# A nanobody against RadC from Lactobacillus iners

A methionine, flanked in sequence by two glutamates, marks this site on the DNA repair protein RadC from Lactobacillus iners. Around it lie loops, strand residues and parts of helices that mix hydrophobic and polar groups. The binder is a 114-residue nanobody. All structures and outcomes here are computed predictions, and none has been tested in the laboratory.

Target sequence: MENTNQYLLSNDEEIINTFIKGLQEINITTFEQLRLECKARNITTFTDFFEYTRSHEAPETLSLGAELLLNRVKAIKREKMESFCSSSQIGYYLSNVLSGCYQEHLMAVYVDVKNKIIAEKVIFKGTLNQAIIHPRDIFRWAIIYNAAGFFLAHNHPSEDLTPSEQDIQVTKKISSVSECMGIRFLDHFIVNTGNYLSFKEMELL

Starting nanobody: QVQLQESGGGLVQAGGSLRLSCAASGSSYPIQIMGWYRQAPGKQREFVAISVGGRNYYAGSVKGRFTISRDNAKNTVYLQMNSLEPEDTAVYYCNVGNRGGRYWGQGTQVTVSA

Modelled complex:
Amino acid sequence: MENTNQYLLSNDEEIINTFIKGLQEINITTFEQLRLECKARNITTFTDFFEYTRSHEAPETLSLGAELLLNRVKAIKREKMESFCSSSQIGYYLSNVLSGCYQEHLMAVYVDVKNKIIAEKVIFKGTLNQAIIHPRDIFRWAIIYNAAGFFLAHNHPSEDLTPSEQDIQVTKKISSVSECMGIRFLDHFIVNTGNYLSFKEMELL
Amino acid sequence: QVQLQESGGGLVQAGGSLRLSCAASGSSYPIQIMGWYRQAPGKQREFVAISVGGRNYYAGSVKGRFTISRDNAKNTVYLQMNSLEPEDTAVYYCNVGNRGGRYWGQGTQVTVSA
């Protein structure tokens, strides 16, 4: 995408302008037009809105602008939290984020050179399978966020923390690409309510 | 408030065997994870073995020589250590996890003489 590279260094004004341009691509230039479009699509919550911007019906500029805005808001919230310095701090954080999900979610957590969380992205919903999980889905966002490294985390709906063979195979695949790309793959966590397992601890990474 | 009691350490000659045990008490929640870590002098604590979901995982350095097992009725985890080598000399720590977090034992010394 030609415009994706210009957003890698986006400040707040650039993010806002990207979002506004995305709205203009669906003919929203006034508050009344926004209100009518939300009504027509039954958008009454921010959840409804982000489901739309992530759908194939939304223009790419709006989808990008919405994701950048969402991640900036999350980053502001994280700045008020303690820095994550250990696998246990990250593991418990991800256990809370993924708690209560009835479906498997694979999440990537991107960090800067100081290991501060700069972005979170749900990469995939559904059973992990190396034929379905493509490294580009993880590394595209690492480049967009200018990340130095990342963690992966996923939950099992059964609350069983045991790694599956597919979990292991996906982890090996991403680790191999990570070395080639020069972006650190720091750990992979399986989480449930209240606990986690670290692939790095178990020497599976 | 989970309390862990470790036992079974000691001095043994190379090629010998020891069995460690760790009993957990005071857990308000089911214990999901039970395992063993070790720390040799001047080194960082390292993973040895873990039992979770009816499956067992081992560090490469101990695979085939060490066996983890657990008795869920007694909330007790065991580490059978066979074919011990001087490099296995370390303080061995029990580690258990429930929905409230991870808990560590006080450690038991294992010393393997040449």

Numbering runs sequentially along each chain and follows no antibody scheme. Each mutant is made from the running best and compared with it.

## 1. R99K and R102S

Both swaps lie in the nanobody's CDR3. R99 only grazes target T193 and G194, while R102 hydrogen-bonds to target Y92 through its backbone and to the backbone of target Y196 through its side chain.

The modelled interface deteriorates sharply, and the starting design stays. The mutant has no reliable pose. Serine may be too short to reach Y196, but this pair alone cannot separate the two swaps.

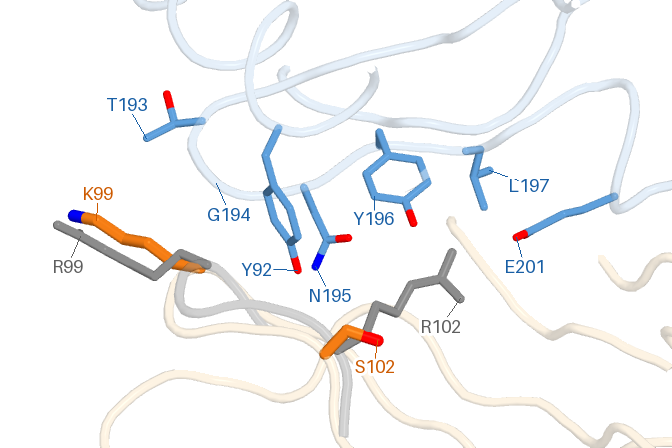
R99K and R102S laid onto the earlier pose near target Y92, T193, G194 and Y196, with old side chains gray, new ones orange and target residues blue. The close-ups each come from a single predicted structure, whose polar contacts are dashed; the text goes by what most predictions agree on, which may be fewer bonds.

## 2. R99K

The same swap is now made alone, replacing the arginine that brushes target T193 and G194.

It is predicted to be tolerated, with no real gain, and is not kept. K99 makes the same faint contacts, and binder R102 now packs against target N195. Since lysine serves here, R102S is the likelier cause of the previous collapse.

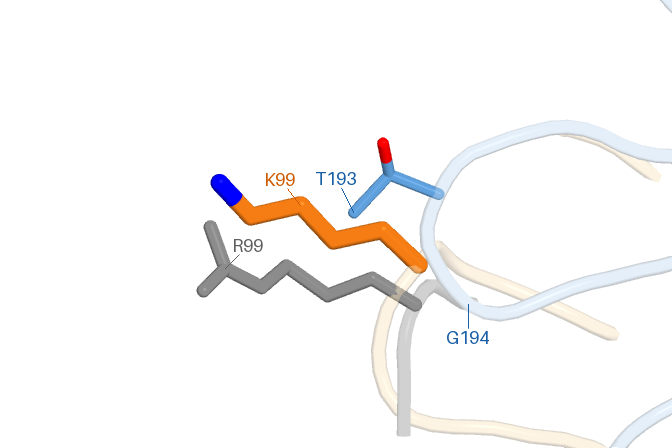
R99K beside target T193 and G194.

## 3. R102K

Lysine replaces the CDR3 arginine that bonds to target Y92 and the Y196 backbone.

Predicted affinity increases, and this mutant becomes the running best. K102 keeps both bonds, adds one to target N195, and packs against N195 and Y196. Elsewhere, binder Q32 bonds to target N192, and the backbone of binder G101 to N195. Lysine probably retains the reach that serine lacks while fitting more snugly than arginine's broad guanidinium group.

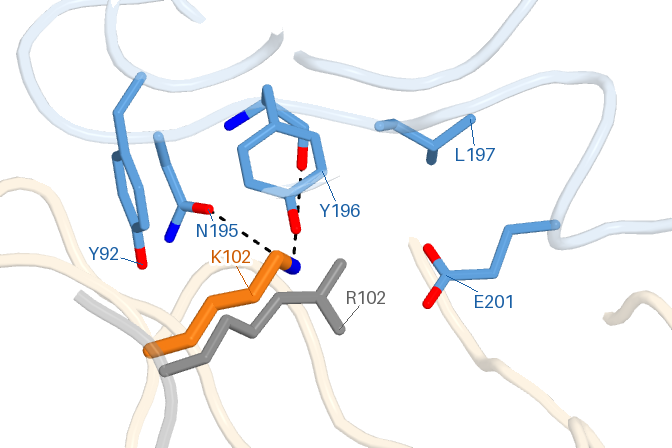
R102K with target Y92, N195, Y196, L197 and E201.

## 4. Y58H

Y58, in CDR2, makes only glancing contact with target M202.

Predicted affinity is essentially unchanged, so tyrosine stays. H58 brushes target E203 instead, and framework F47 gains packing on that glutamate. The position seems too peripheral for this exchange of rings to matter.

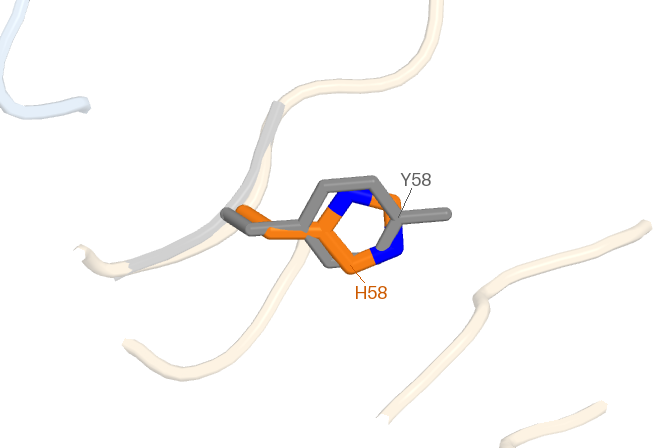
Y58H, with the old binder laid onto the new pose and no target residue near enough to be drawn.

## 5. V52I and N98D

V52, in CDR2, packs against target L161, T162 and L197. N98, in CDR3, bonds through its backbone to target N195.

The calculation favors the pair, and both swaps enter the running best. I52 and D98 keep their predecessors' partners. Binder F47 gains packing on target E203, and binder R99 forms a backbone-to-backbone bond with target G194. Binder I33 loses its packing on L161, and K102 its bond to N195. Isoleucine's extra carbon may fill the hydrophobic patch better, but neither swap is tested alone.

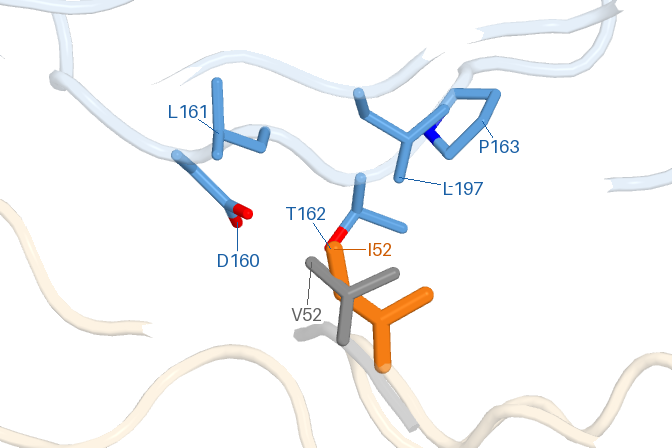
V52I among target D160, L161, T162, P163 and L197.

## 6. I52F

Phenylalanine replaces the isoleucine resting on target L161, T162 and L197.

Predicted affinity falls steeply, no dependable pose emerges, and I52 is retained. Valine and isoleucine both fit here, which suggests that the patch accepts a compact branched side chain but lacks room for a rigid aromatic ring.

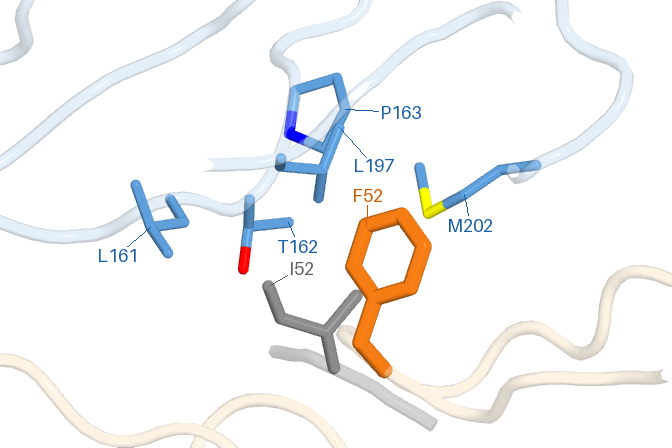
I52F with target L161, T162, P163, L197 and M202.

## 7. I33G and G101W

I33, in CDR1, now lies lightly against target L161 and Y196. The backbone of G101, in CDR3, bonds to target N195.

This combination is predicted to be severely damaging and is discarded. The model cannot place the nanobody with confidence. Glycine removes a hydrophobic side chain at 33, while tryptophan adds great bulk where the backbone approaches the target. Either could be responsible.

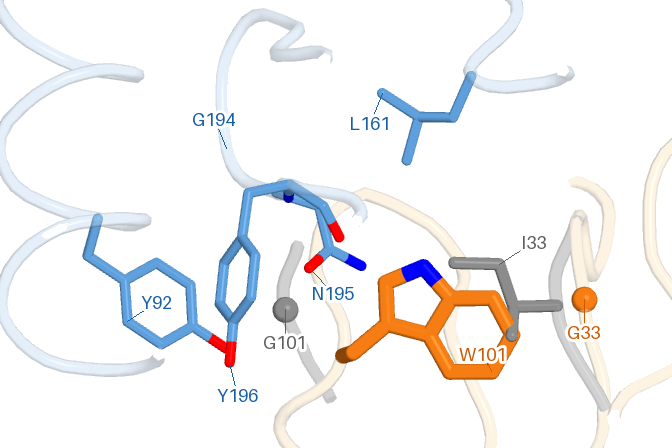
I33G and G101W laid onto the earlier pose near target Y92, L161, G194, N195 and Y196.

## 8. I50V and G100S

I50, in CDR2, packs on target M202, and G100, in CDR3, just reaches target G194.

Predicted affinity decreases, leaving the running best unchanged. V50 and S100 keep the same partners, but binder Y57 loses its packing on M202. The shorter valine may cover the methionine less well, or serine may restrict the CDR3 loop; the two effects cannot be separated.

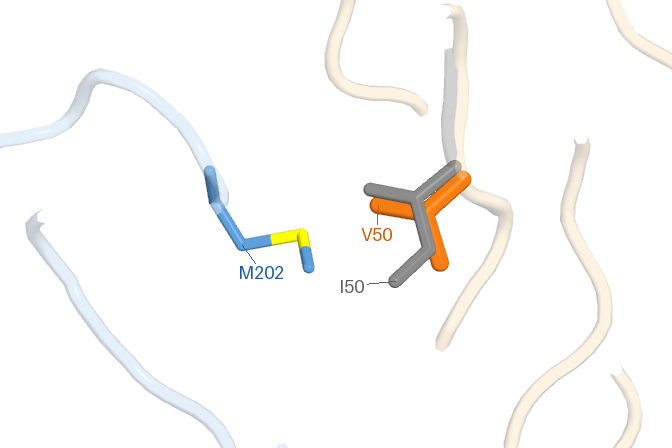
I50V beside target M202.

## 9. R99Y

In the running best, this CDR3 arginine shares a backbone-to-backbone hydrogen bond with target G194.

The calculation strongly disfavors tyrosine, which is dropped. No convincing pose is found. Tyrosine could in principle make the same backbone bond, so the side chain is the likely problem. Arginine and lysine are flexible and positive, which may suit an acidic neighborhood that includes target E159 better than a stiff, neutral ring does.

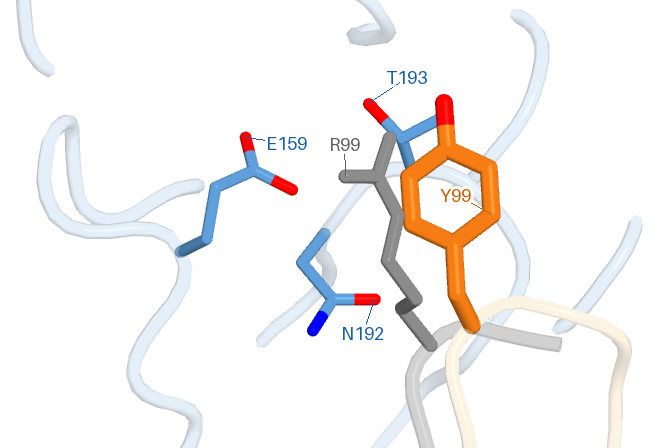
R99Y near target E159, N192 and T193.

## 10. G53Q and G101L

Two glycines acquire side chains. G53, in CDR2, skims target T162, and G101 makes its backbone bond to target N195.

The modelled interface deteriorates drastically, and both glycines stay. The mutant's placement is uncertain. A second large residue at 101 has now accompanied a collapse, hinting that space or backbone freedom matters there, although G53Q could also account for this one.

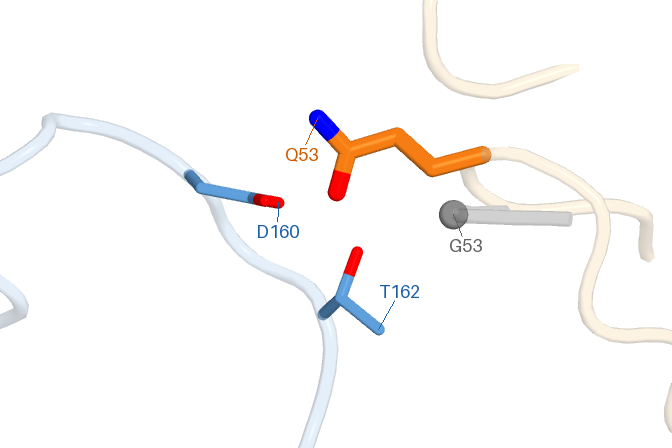
G53Q laid onto the earlier pose near target D160 and T162.

## 11. I33S and K102R

I33 touches target L161 and Y196 lightly. K102 bonds to target Y92 and the Y196 backbone, and packs on N195 and Y196.

Predicted affinity drops a long way, and neither swap is carried forward. The pose is no longer well defined. Arginine at 102 supported a pose in earlier designs, so suspicion falls on I33S, though the reversal may contribute. Isoleucine may matter more than its light contacts imply, perhaps by bracing the binder's loops.

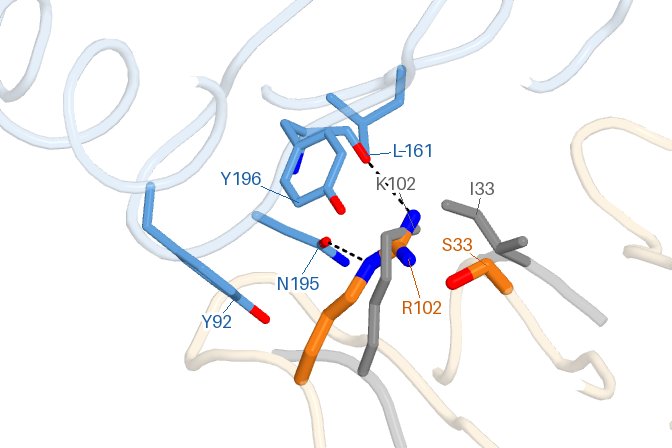
I33S and K102R with target Y92, L161, N195 and Y196.

## 12. Y57F

This swap removes the hydroxyl from a CDR2 tyrosine that packs on target M202 and L204.

The modelled interface improves, giving a new running best. F57 keeps L204 and rests on target P163 in place of M202, while the backbone bond between binder R99 and target G194 disappears. Proline and leucine offer nonpolar surfaces, so a ring with no hydroxyl to desolvate plausibly suits them better.

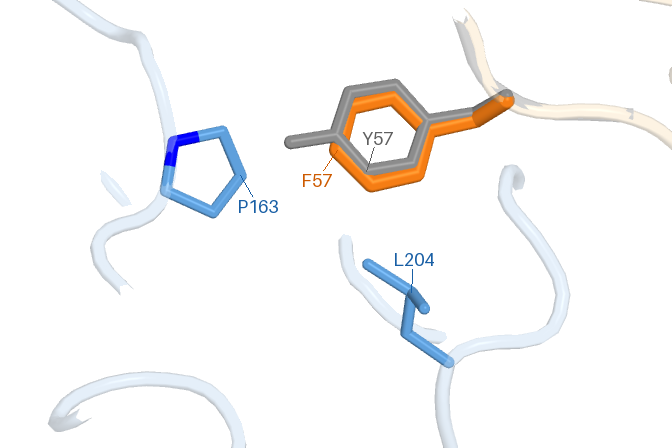
Y57F beside target P163 and L204, with the old binder laid onto the new pose.

## 13. Q32L

Q32, in CDR1, hydrogen-bonds to target N192 and to the backbone of target E159.

Leucine is predicted to be highly damaging, so glutamine remains. The model settles on no trustworthy pose. Leucine is similar in size but cannot hydrogen-bond through its side chain, and it probably leaves these polar groups without a partner.

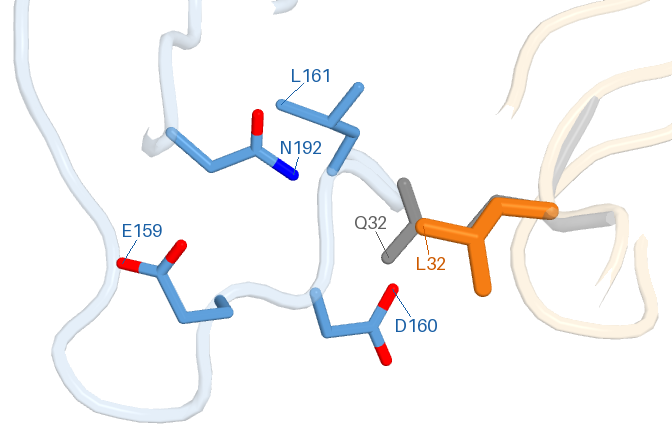
Q32L laid onto the earlier pose near target E159, D160, L161 and N192.

## 14. Y29S and Y58F

Y29, in CDR1, makes a marginal contact with target T45. Y58, in CDR2, by now has no consistent partner on the target.

Predicted affinity rises, and both swaps join the running best. Neither new residue touches the target steadily, although binder Q32 gains a bond to the backbone of target L161. The direct contacts do not explain the gain, which may be indirect and cannot be assigned to either swap.

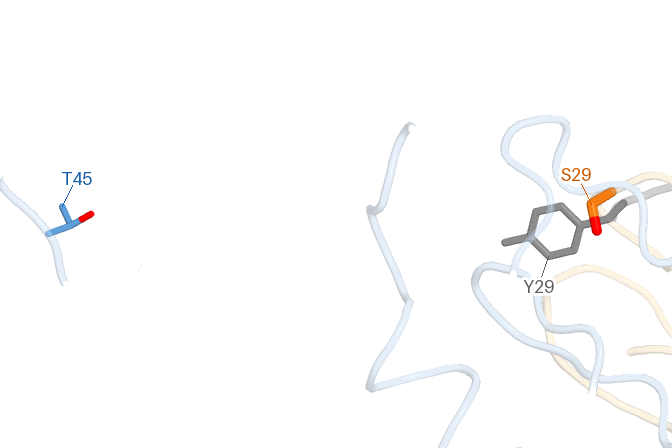
Y29S near target T45.

## 15. I50P and I52T

Both isoleucines belong to CDR2. I50 packs on target M202, and I52 on target L161, T162 and L197.

The pair is heavily disfavored by the calculation, and the running best stands. No credible pose remains. Proline may distort the backbone, while threonine brings a hydroxyl to a largely hydrophobic patch. Either change might be enough.

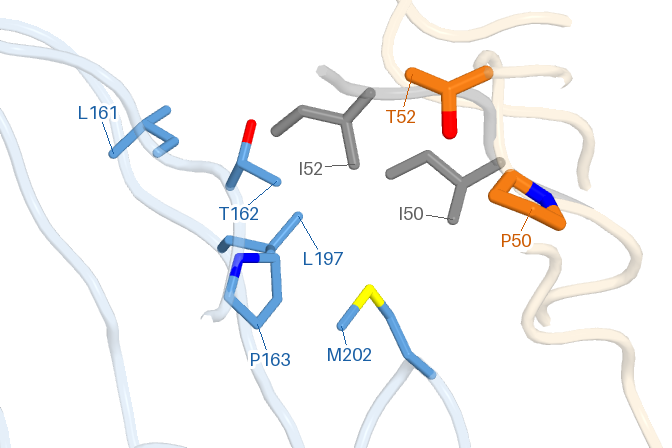
I50P and I52T laid onto the earlier pose near target L161, T162, P163, L197 and M202.

## The final design and what the target wants

The best design overall is mutant 14, carrying Y29S, V52I, Y57F, Y58F, N98D and R102K. The calculation favors it by a wide margin over the start, though confidence in its interface is only moderate.

Final nanobody: QVQLQESGGGLVQAGGSLRLSCAASGSSSPIQIMGWYRQAPGKQREFVAISIGGRNFFAGSVKGRFTISRDNAKNTVYLQMNSLEPEDTAVYYCNVGDRGGKYWGQGTQVTVSA

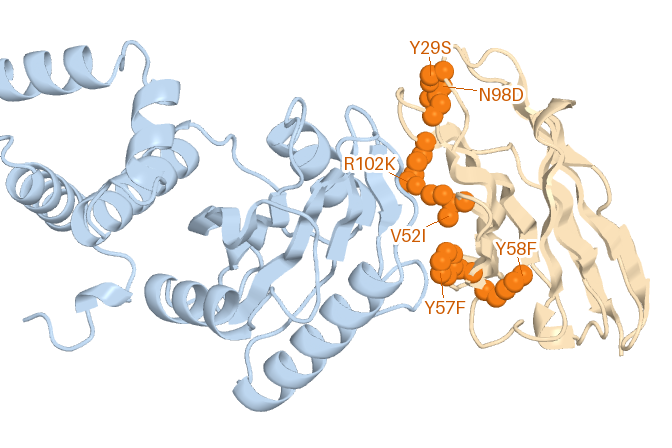
The final complex, with the target pale blue, the binder pale orange and side chains that differ from the start shown as orange spheres.

The predictions favor a closely fitted hydrophobic center: binder I52 against target L161, T162 and L197, I33 against L161, I50 and F47 against M202, and F57 against P163 and L204.

Around it they favor polar partners. Binder Q32 bonds to the target backbone at E159 and L161, and K102, preferred over arginine, engages target Y92 and Y196. The backbones of binder D98 and G101 hold target N195, and position 99 accepts a long, positive side chain. Binder Y37 and the G60 backbone bond to target E201 and E203, and binder R55 forms a salt bridge with target E165, though no swap tests these three.

The predictions argue most clearly against phenylalanine at binder position 52, tyrosine at 99 and leucine at 32, and probably against serine at 102. On evidence from paired swaps only, they also discourage shrinking I33 or I50, making 52 polar, and putting large side chains at 53 or 101.